The target is the transcription factor WhiB from Streptosporangiaceae.

Target sequence: MTYRSTHSNGHPAFLSAEQVRSRLGGATSLPECVYDPELHTGPRRTIESAEQRAAREQVAREVCADCALRRRCGRYALSVRPSSGVWAGRTAAEIGETTSRVESLEVA

Starting nanobody, numbered sequentially along its chain: DVQLVESGGGLVQPGGSLRLSCAASGFTFSDYNMGWFRQAPGKEREFIGAITARRNRKYYAVSEKGRFTISRDNSKNTLYLQMNSLRPEDTAVYYCAASRRIWSLLNSDKIDYWGQGTLVTVSS

Modelled complex:
Amino acid sequence: MTYRSTHSNGHPAFLSAEQVRSRLGGATSLPECVYDPELHTGPRRTIESAEQRAAREQVAREVCADCALRRRCGRYALSVRPSSGVWAGRTAAEIGETTSRVESLEVA
Amino acid sequence: DVQLVESGGGLVQPGGSLRLSCAASGFTFSDYNMGWFRQAPGKEREFIGAITARRNRKYYAVSEKGRFTISRDNSKNTLYLQMNSLRPEDTAVYYCAASRRIWSLLNSDKIDYWGQGTLVTVSS
């Protein structure tokens, strides 16, 4: 898997039904993010201010909070270690912090 | 022929309230996310809030949270904005907008349809 480099490839919003099933632990429904993928992954052709990004991410968190696949998406996101986007109600930065914290505890 | 027609604007004293309506026609209203914007004289058009087609989720600009309430009635093809505790700084032309993508409304980008605007004046 090489899509972690610079963008949100592999985000559940862009997965086919087959990929959702295989990558989200056998899930058979579509995640809520498929209905507005750019809400979760950010604009492709627009520069966002920090304020615009924060507002968009807050909306994305709320959509994820109602998603039936949220916990499955959370496990998937920890394995993906994305560089951008909102996954399971958390930003890529937050997911990276969680992964680093767990790894630090294990080393200690 | 798509139309978005705002109404309910007018002159109101500070501290007052207004309810704006946006009547939509020419498209399947229930499939579109809807938003409100305003433009004060000499300023850029600014986002006020939006309501999604799916699940009627409401999103507001941080500065407007608590005073304004967005709602929609799909049976009447109408979007609403309830504005309370109005201040002179709220004086602007208010526009409704429609987009298939909520992100477009949040960032004022690639809006599918705009209304003509209704003037709200808050003054003594």
């Amino acid at each position: 898997m090489t899509y972690r480099s610079t963008h949100s490839n592999g985000h559940p919003a862009f997965l086919s039904a087959e990929q959702v099933r295989s990558r989200l632990g056998g899930a058979t429904s579509l995640p809520e993010c498929v209905y507005d993928p750019e809400l979760h992954t950010g604009p492709r052709r627009t520069i966002e201010s920090a304020e615009q990004r924060a507002a968009r991410e807050q909306v994305a968190r709320e959509v994820c909070a109602d998603c039936a696949l949220r916990r499955r998406c959370g496990r998937y996101a920890l394995s993906v270690r994305p560089s951008s986007g909102v996954w399971a109600g958390r930003t890529a930065a937050e997911i990276g912090e969680t992964t680093s914290r767990v790894e630090s505890l294990e080393v200690a | 022929d798509v139309q978005l027609v705002e109404s309910g604007g007018g002159l109101v004293q500070p501290g007052g309230s207004l309810r704006l309506s946006c009547a939509a026609s020419g498209f399947t209203f229930s499939d579109y996310n809807m938003g409100w914007f305003r433009q004060a004289p000499g300023k850029e058009r600014e986002f006020i809030g939006a309501i999604t087609a799916r699940r009627n989720r409401k999103y507001y600009a941080v500065s407007e949270k608590g005073r304004f309430t967005i709602s929609r009635d799909n049976s009447k093809n109408t979007l609403y904005l309830q504005m309370n505790s109005l201040r002179p700084e709220d004086t602007a032309v208010y526009y409704c907008a429609a987009s298939r993508r909520i992100w477009s409304l949040l960032n004022s980008d690639k809006i599918d349809y705009w209304g003509q605007g209704t003037l709200v004046t808050v003054s003594s």

All structures and binding effects here are computed estimates, which only experiments could confirm.

What does Trp103→Ser do in the nanobody's CDR3 loop? The swap is predicted to be harmless, with binding about unchanged. Tryptophan rests against the target's Pro43, Thr46 and Arg56, whereas serine hydrogen-bonds to Asp36 and touches Glu38 and Leu39. These new contacts may offset the loss of the ring. The starting sequence remains the template, the best design so far and the one on which new swaps are made.

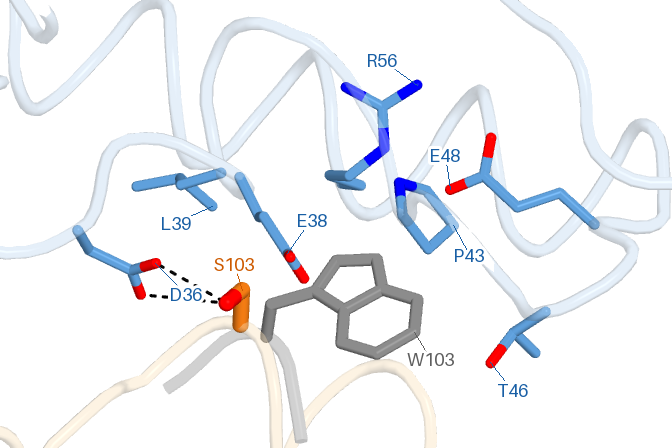
Trp103→Ser near target Asp36, Pro43 and Arg56, with the old side chain gray, the new one orange and target residues blue. In every panel, a dashed line is a polar contact in that particular model; the discussion ignores those that don't recur across predictions.

How does Arg57→Tyr + Trp103→Tyr + Asn107→Ser fare? Predicted binding is stronger, and this design becomes the template. In CDR2, Tyr57 trades arginine's salt bridge with target Asp66 for a hydrogen bond and lies along Glu62, Val63 and Asp66. In CDR3, Tyr103 hydrogen-bonds to target Glu48, and Ser107 settles against target Gln52. Any of the three could contribute.

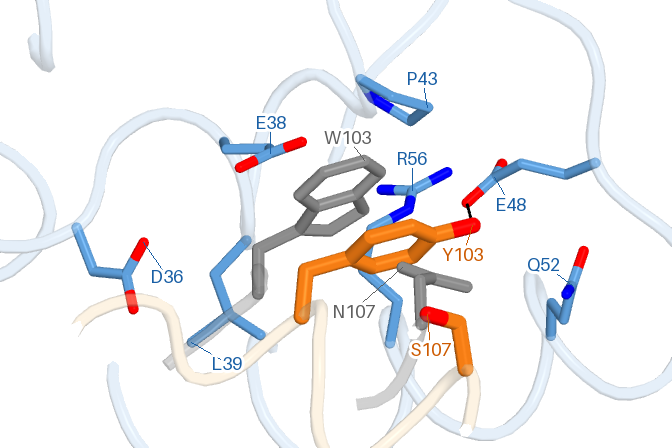
Trp103→Tyr + Asn107→Ser beside target Pro43, Glu48, Gln52 and Arg56.

What if Ser107→Asn is made alone? It is predicted to be harmful. Serine sits against target Gln52, while asparagine only grazes it. This isolates a benefit of Ser107, perhaps because a small side chain fits better beside that helix.

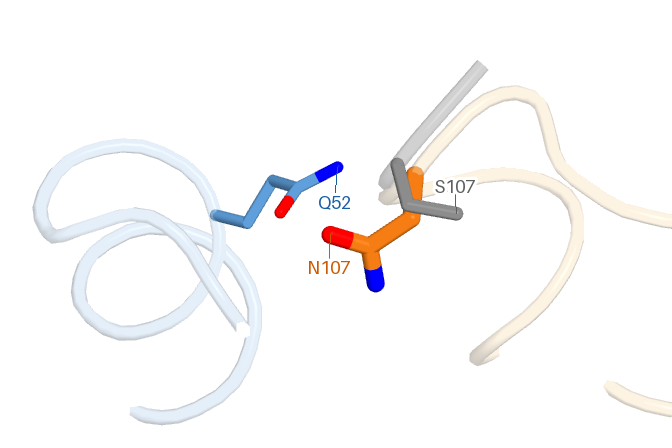
Ser107→Asn next to target Gln52.

What comes of Tyr57→Val + Ile102→Pro + Ser107→Arg? Predicted binding is weaker, and the nanobody shifts on the target. Val57 keeps target Glu62 but loses Val63 and Asp66, while Pro102 in CDR3 loses target Leu39. Arg107 forms a salt bridge with target Glu38, but the binder's Arg101 loses its own, so the added charge seems merely to replace an existing pairing.

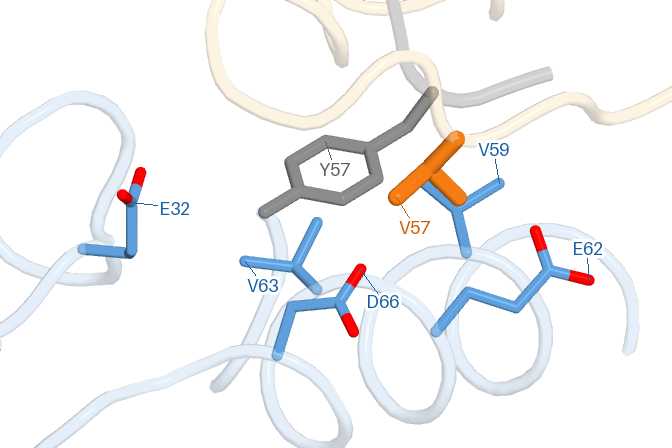
Tyr57→Val near target Glu62, Val63 and Asp66.

How does the template respond to Arg54→Met + Tyr59→Gln + Leu106→Ala? Predicted binding is far weaker, with no reliable placement of the nanobody. In the template, Arg54 of CDR2 pairs with target Glu32 and leans on Tyr35, while Tyr59 of CDR2 and Leu106 of CDR3 both cover target Val59. The swaps remove a charge and much nonpolar surface together, so no single one can be blamed.

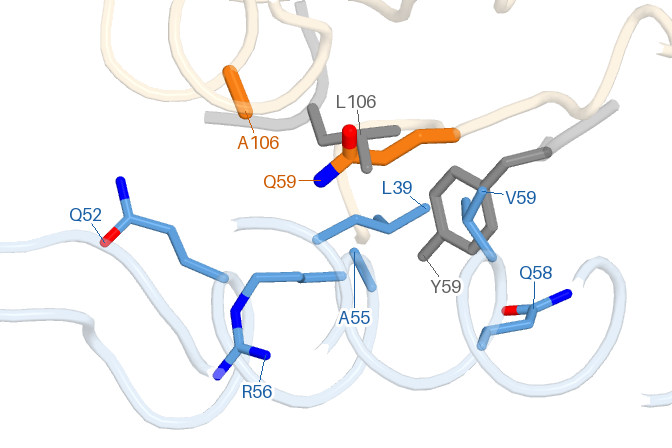
Tyr59→Gln + Leu106→Ala around target Ala55, Gln58 and Val59.

What about Tyr103→Asn by itself? This swap is predicted to be harmful. Asparagine hydrogen-bonds to the backbone of target Glu38 and still touches Arg56, but gives up tyrosine's contacts with Pro43 and Glu48. It is probably too short to reach those loop residues.

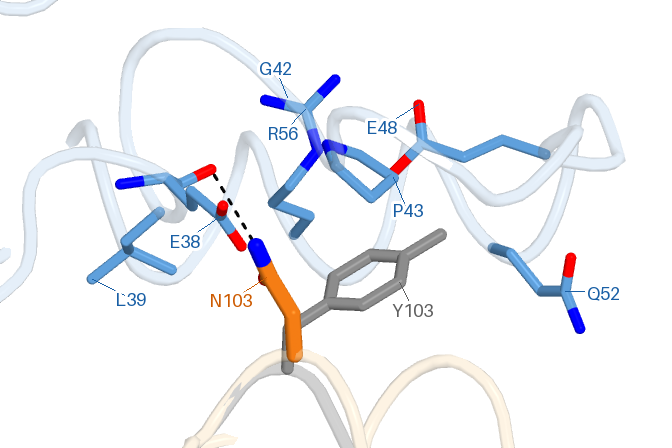
Tyr103→Asn among target Glu38, Pro43, Glu48 and Arg56.

Where does Arg55→Ser + Arg101→Lys lead? The pair is predicted to be helpful and is carried into the template. In CDR2, position 55 gives up a salt bridge with target Glu32 and touches Asp66 instead, while Lys101 in CDR3 preserves the bridge to target Glu38. The binder's Tyr57 moves from target Val63 and Asp66 to touch Val59 and hydrogen-bond to Gln58. The smaller serine may let CDR2 settle differently along this helix.

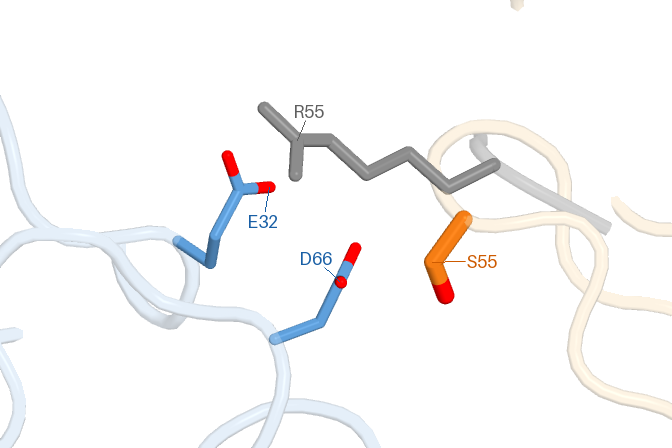
Arg55→Ser with target Glu32 and Asp66.

What happens with Arg54→Leu + Tyr103→Trp + Leu106→Ser? Predicted binding is much weaker, and the modelled arrangement is too uncertain to interpret. Leucine cannot reproduce arginine's salt bridge with target Glu32, and serine offers target Val59 little nonpolar surface. Those are plausible costs, but the three effects cannot be separated.

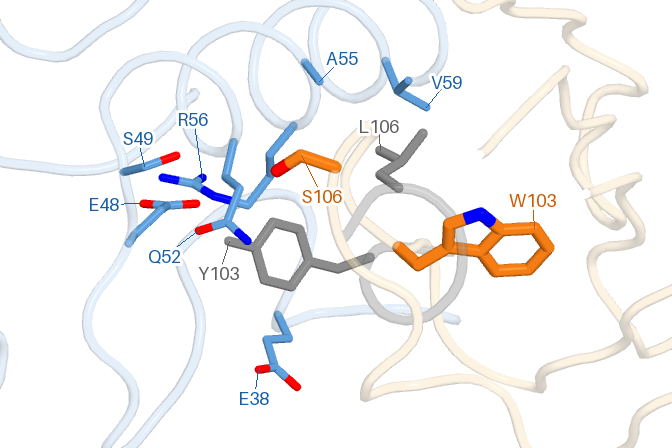
Tyr103→Trp + Leu106→Ser, overlaid on the template's pose, near target Glu48, Arg56 and Val59.

Does Ser55→Ala + Tyr103→Lys change the picture? It is predicted to be very harmful, leaving no dependable bound structure. Alanine removes a hydroxyl beside target Asp66. Lysine replaces the ring that lay against target Pro43 and Arg56 with a flexible, positive chain, which that arginine might repel, though neither swap is tested alone.

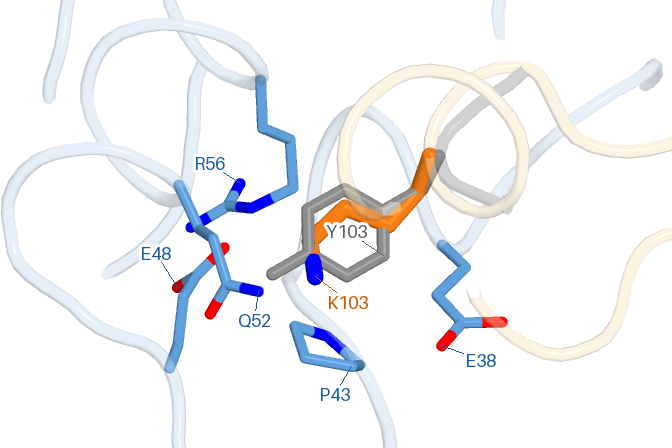
Tyr103→Lys, overlaid on the template's pose, near target Pro43, Glu48 and Arg56.

What is the effect of Tyr57→Leu + Leu106→Ile? Predicted binding is far weaker. Leu57 touches target Val63 in place of Gln58, Val59 and Glu62, and the binder's Ser55 and Tyr59 also lose contacts. Ile106 still meets target Val59, so the contacts suggest, without proving, that the trouble lies in CDR2.

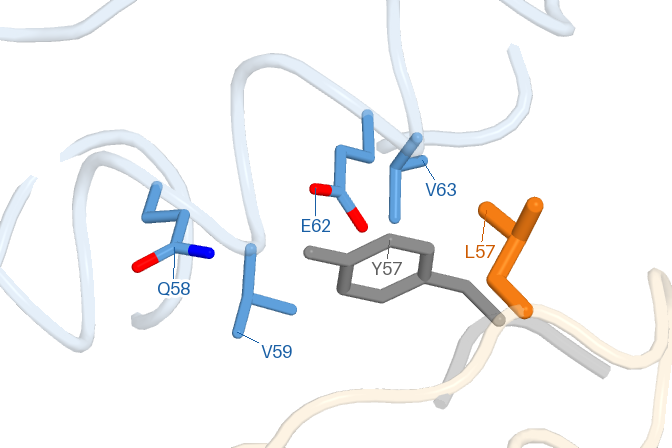
Tyr57→Leu along target Gln58, Val59, Glu62 and Val63.

And what of Tyr57→Phe alone? Predicted binding is weaker. The ring stays against target Val59 and Glu62, but without a hydroxyl it cannot hydrogen-bond to Gln58. The binder's Lys101 also loses its salt bridge with target Glu38. Tyrosine's hydroxyl therefore appears to add something beyond the ring's packing.

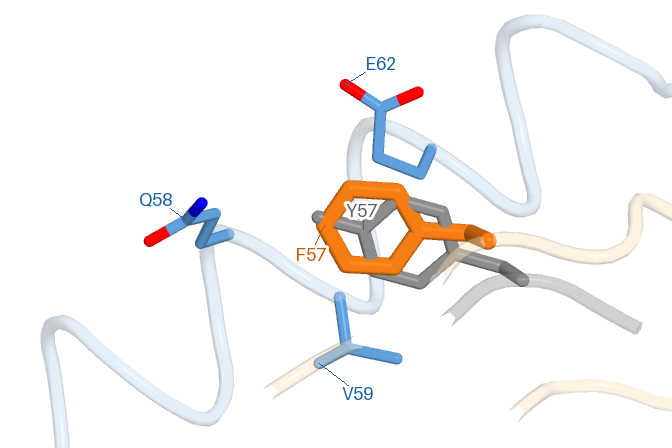
Tyr57→Phe beside target Gln58, Val59 and Glu62.

How does Thr52→Val + Tyr59→Asn + Ser107→Gly compare? The combination is predicted to be harmless, and the template stays as it is. Position 52 in CDR2 only brushes the target either way. Asn59 keeps target Val59 but loses Ala55 and Gln58, while the backbone of Gly107 hydrogen-bonds to target Gln52. Elsewhere, the binder's Tyr103 gains a hydrogen bond and Tyr57 loses one, so gains and losses may cancel.

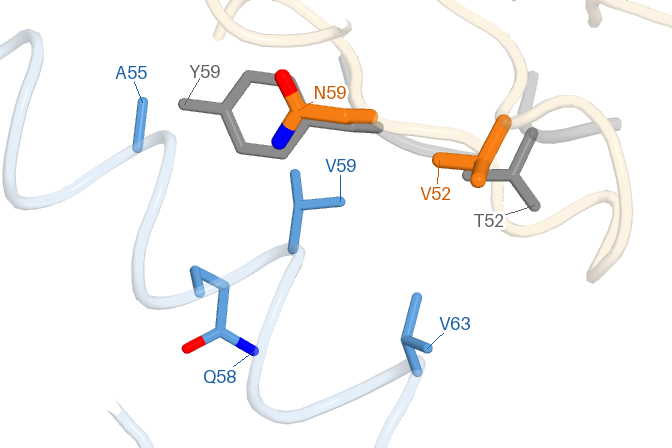
Thr52→Val + Tyr59→Asn near target Ala55, Gln58, Val59 and Val63.

What follows from Arg54→Phe + Tyr59→Arg + Leu106→Tyr? Predicted binding is much weaker, and no trustworthy complex emerges. Phenylalanine has no charge to pair with target Glu32, and the other swaps bring a charge and a bulkier ring to the nonpolar patch around target Val59. Any of these could be responsible.

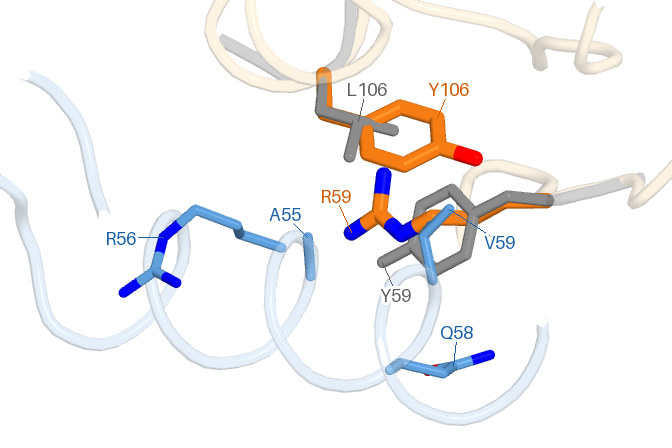
Tyr59→Arg + Leu106→Tyr, overlaid on the template's pose, by target Ala55, Arg56, Gln58 and Val59.

What does Tyr103→Gly do? On its own it is predicted to be very harmful, and the nanobody's position becomes uncertain. Glycine has no side chain to lay against target Pro43 and Arg56 or to hydrogen-bond to Glu48. Since serine is tolerated here in the starting design, added loop flexibility or the changed neighbors may matter as well as size.

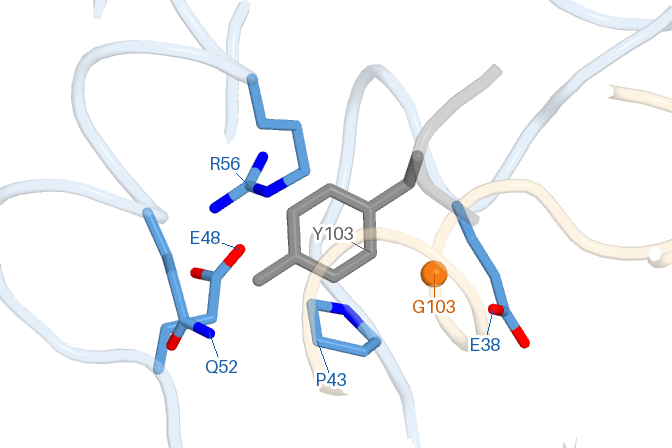
Tyr103→Gly amid target Pro43, Glu48 and Arg56.

How about Thr52→Met + Arg54→Ile + Tyr103→Thr? Predicted binding is far weaker, with no bound arrangement clear enough to read. The design enlarges a residue at the edge of the interface, removes the charge facing target Glu32 and drops the ring reaching target Pro43 and Glu48. Their separate costs are unknown.

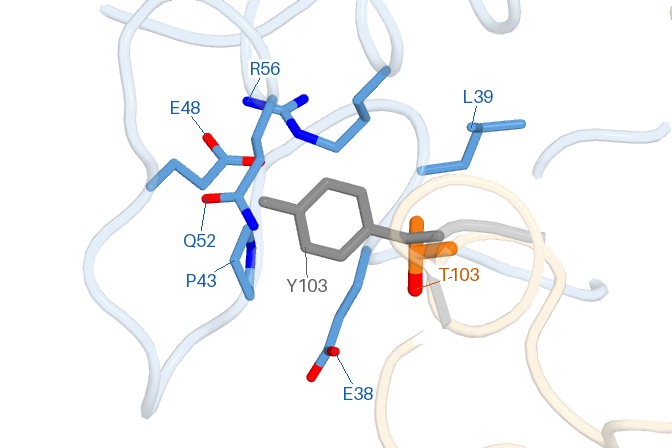
Tyr103→Thr with target Glu38, Pro43, Glu48 and Arg56.

What if Ser55→Arg is the only swap? It is predicted to be very harmful, even though arginine forms salt bridges with target Glu32 and Asp66. The nanobody shifts, its Tyr57 loses target Gln58 and Val59, and its Lys101 loses the bridge to target Glu38. Attractive local pairings can apparently cost more elsewhere than they return.

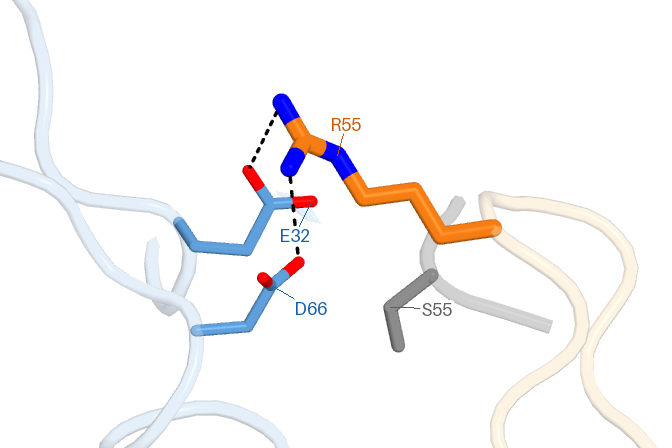
Ser55→Arg near target Glu32 and Asp66.

How does Tyr103→Trp fare by itself? Predicted binding is stronger, making this the new template. Tryptophan keeps the contacts with target Pro43 and Arg56 and the hydrogen bond to Glu48, and also reaches Thr46. The binder's Leu106 now meets target Ala55 and Arg56. The larger ring probably covers this loop better, which suggests that Arg54→Leu + Leu106→Ser accounts for the earlier loss in its company.

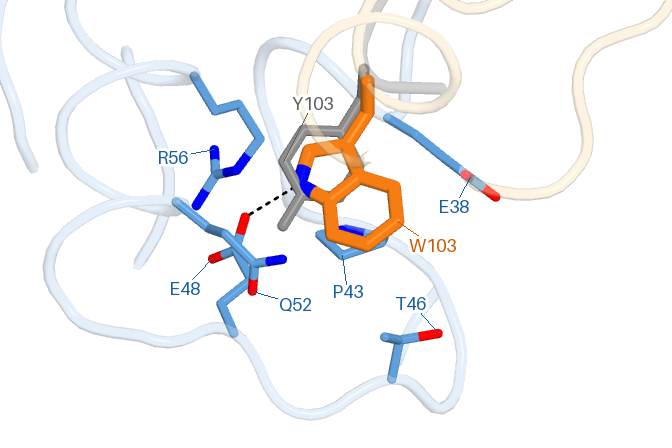
Tyr103→Trp against target Pro43, Thr46, Glu48 and Arg56.

What results from Tyr59→Gly + Arg100→Tyr + Lys101→Asn? The set is predicted to be very harmful, and the nanobody shifts. Gly59 scarcely reaches target Ala55, Gln58 and Val59, where tyrosine lay. In CDR3, neither Tyr100 nor Asn101 holds a steady contact, so the salt bridge with target Glu38 disappears. The binder's Glu46 also approaches target Glu51, possibly adding repulsion.

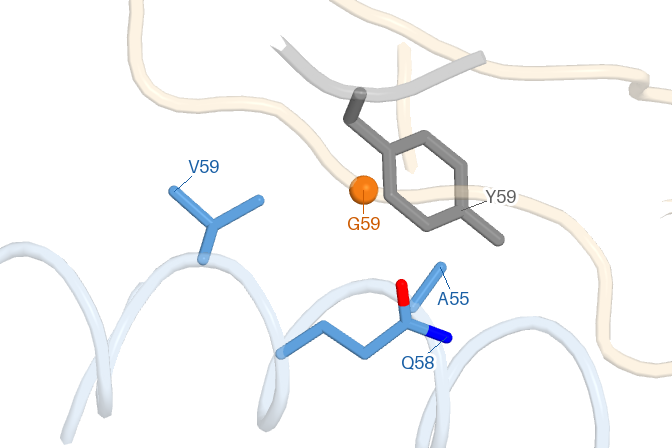
Tyr59→Gly beside target Ala55, Gln58 and Val59.

The best design overall differs from the start by Arg55→Ser + Arg57→Tyr + Arg101→Lys + Asn107→Ser, with tryptophan at 103 as in the starting sequence. Its predicted binding is far stronger than the start's, and its interface is modelled with confidence.

Final sequence: DVQLVESGGGLVQPGGSLRLSCAASGFTFSDYNMGWFRQAPGKEREFIGAITARSNYKYYAVSEKGRFTISRDNSKNTLYLQMNSLRPEDTAVYYCAASRKIWSLLSSDKIDYWGQGTLVTVSS

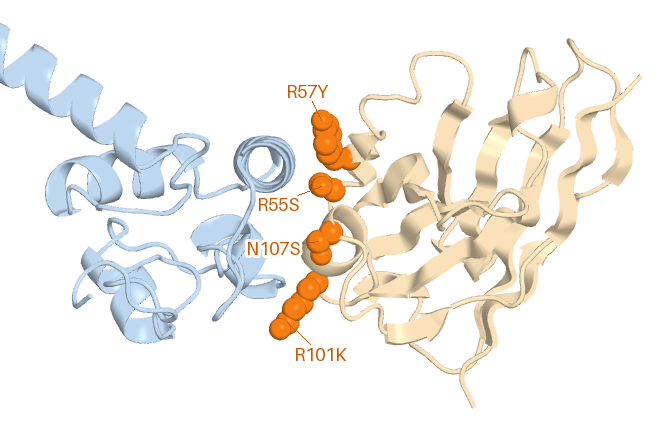
The whole final complex, with the target pale blue, the binder pale orange and side chains that differ from the start as orange spheres.

Against this target, the predictions favor aromatic side chains that can also donate a hydrogen bond: Trp103 against target Pro43, Thr46, Glu48 and Arg56, and Tyr57 against target Gln58, Val59 and Glu62. They also favor small residues at binder positions 55 and 107, where serine outranks arginine and asparagine respectively.

The remaining preferences rest on combined swaps and are less certain. Positive charges at binder positions 54 and 101 pair with target Glu32 and Glu38. The binder's Ile102, Leu106 and Tyr59 supply nonpolar surface around target Leu39, Ala55 and Val59, although asparagine at 59 is tolerated in one combination. Every design that replaces Arg54 or Leu106 has far weaker predicted binding, so keeping both is prudent.

The predictions argue against glycine or asparagine at binder position 103, against losing the hydroxyl or ring at 57, and against arginine at 55, however inviting the nearby acidic residues look.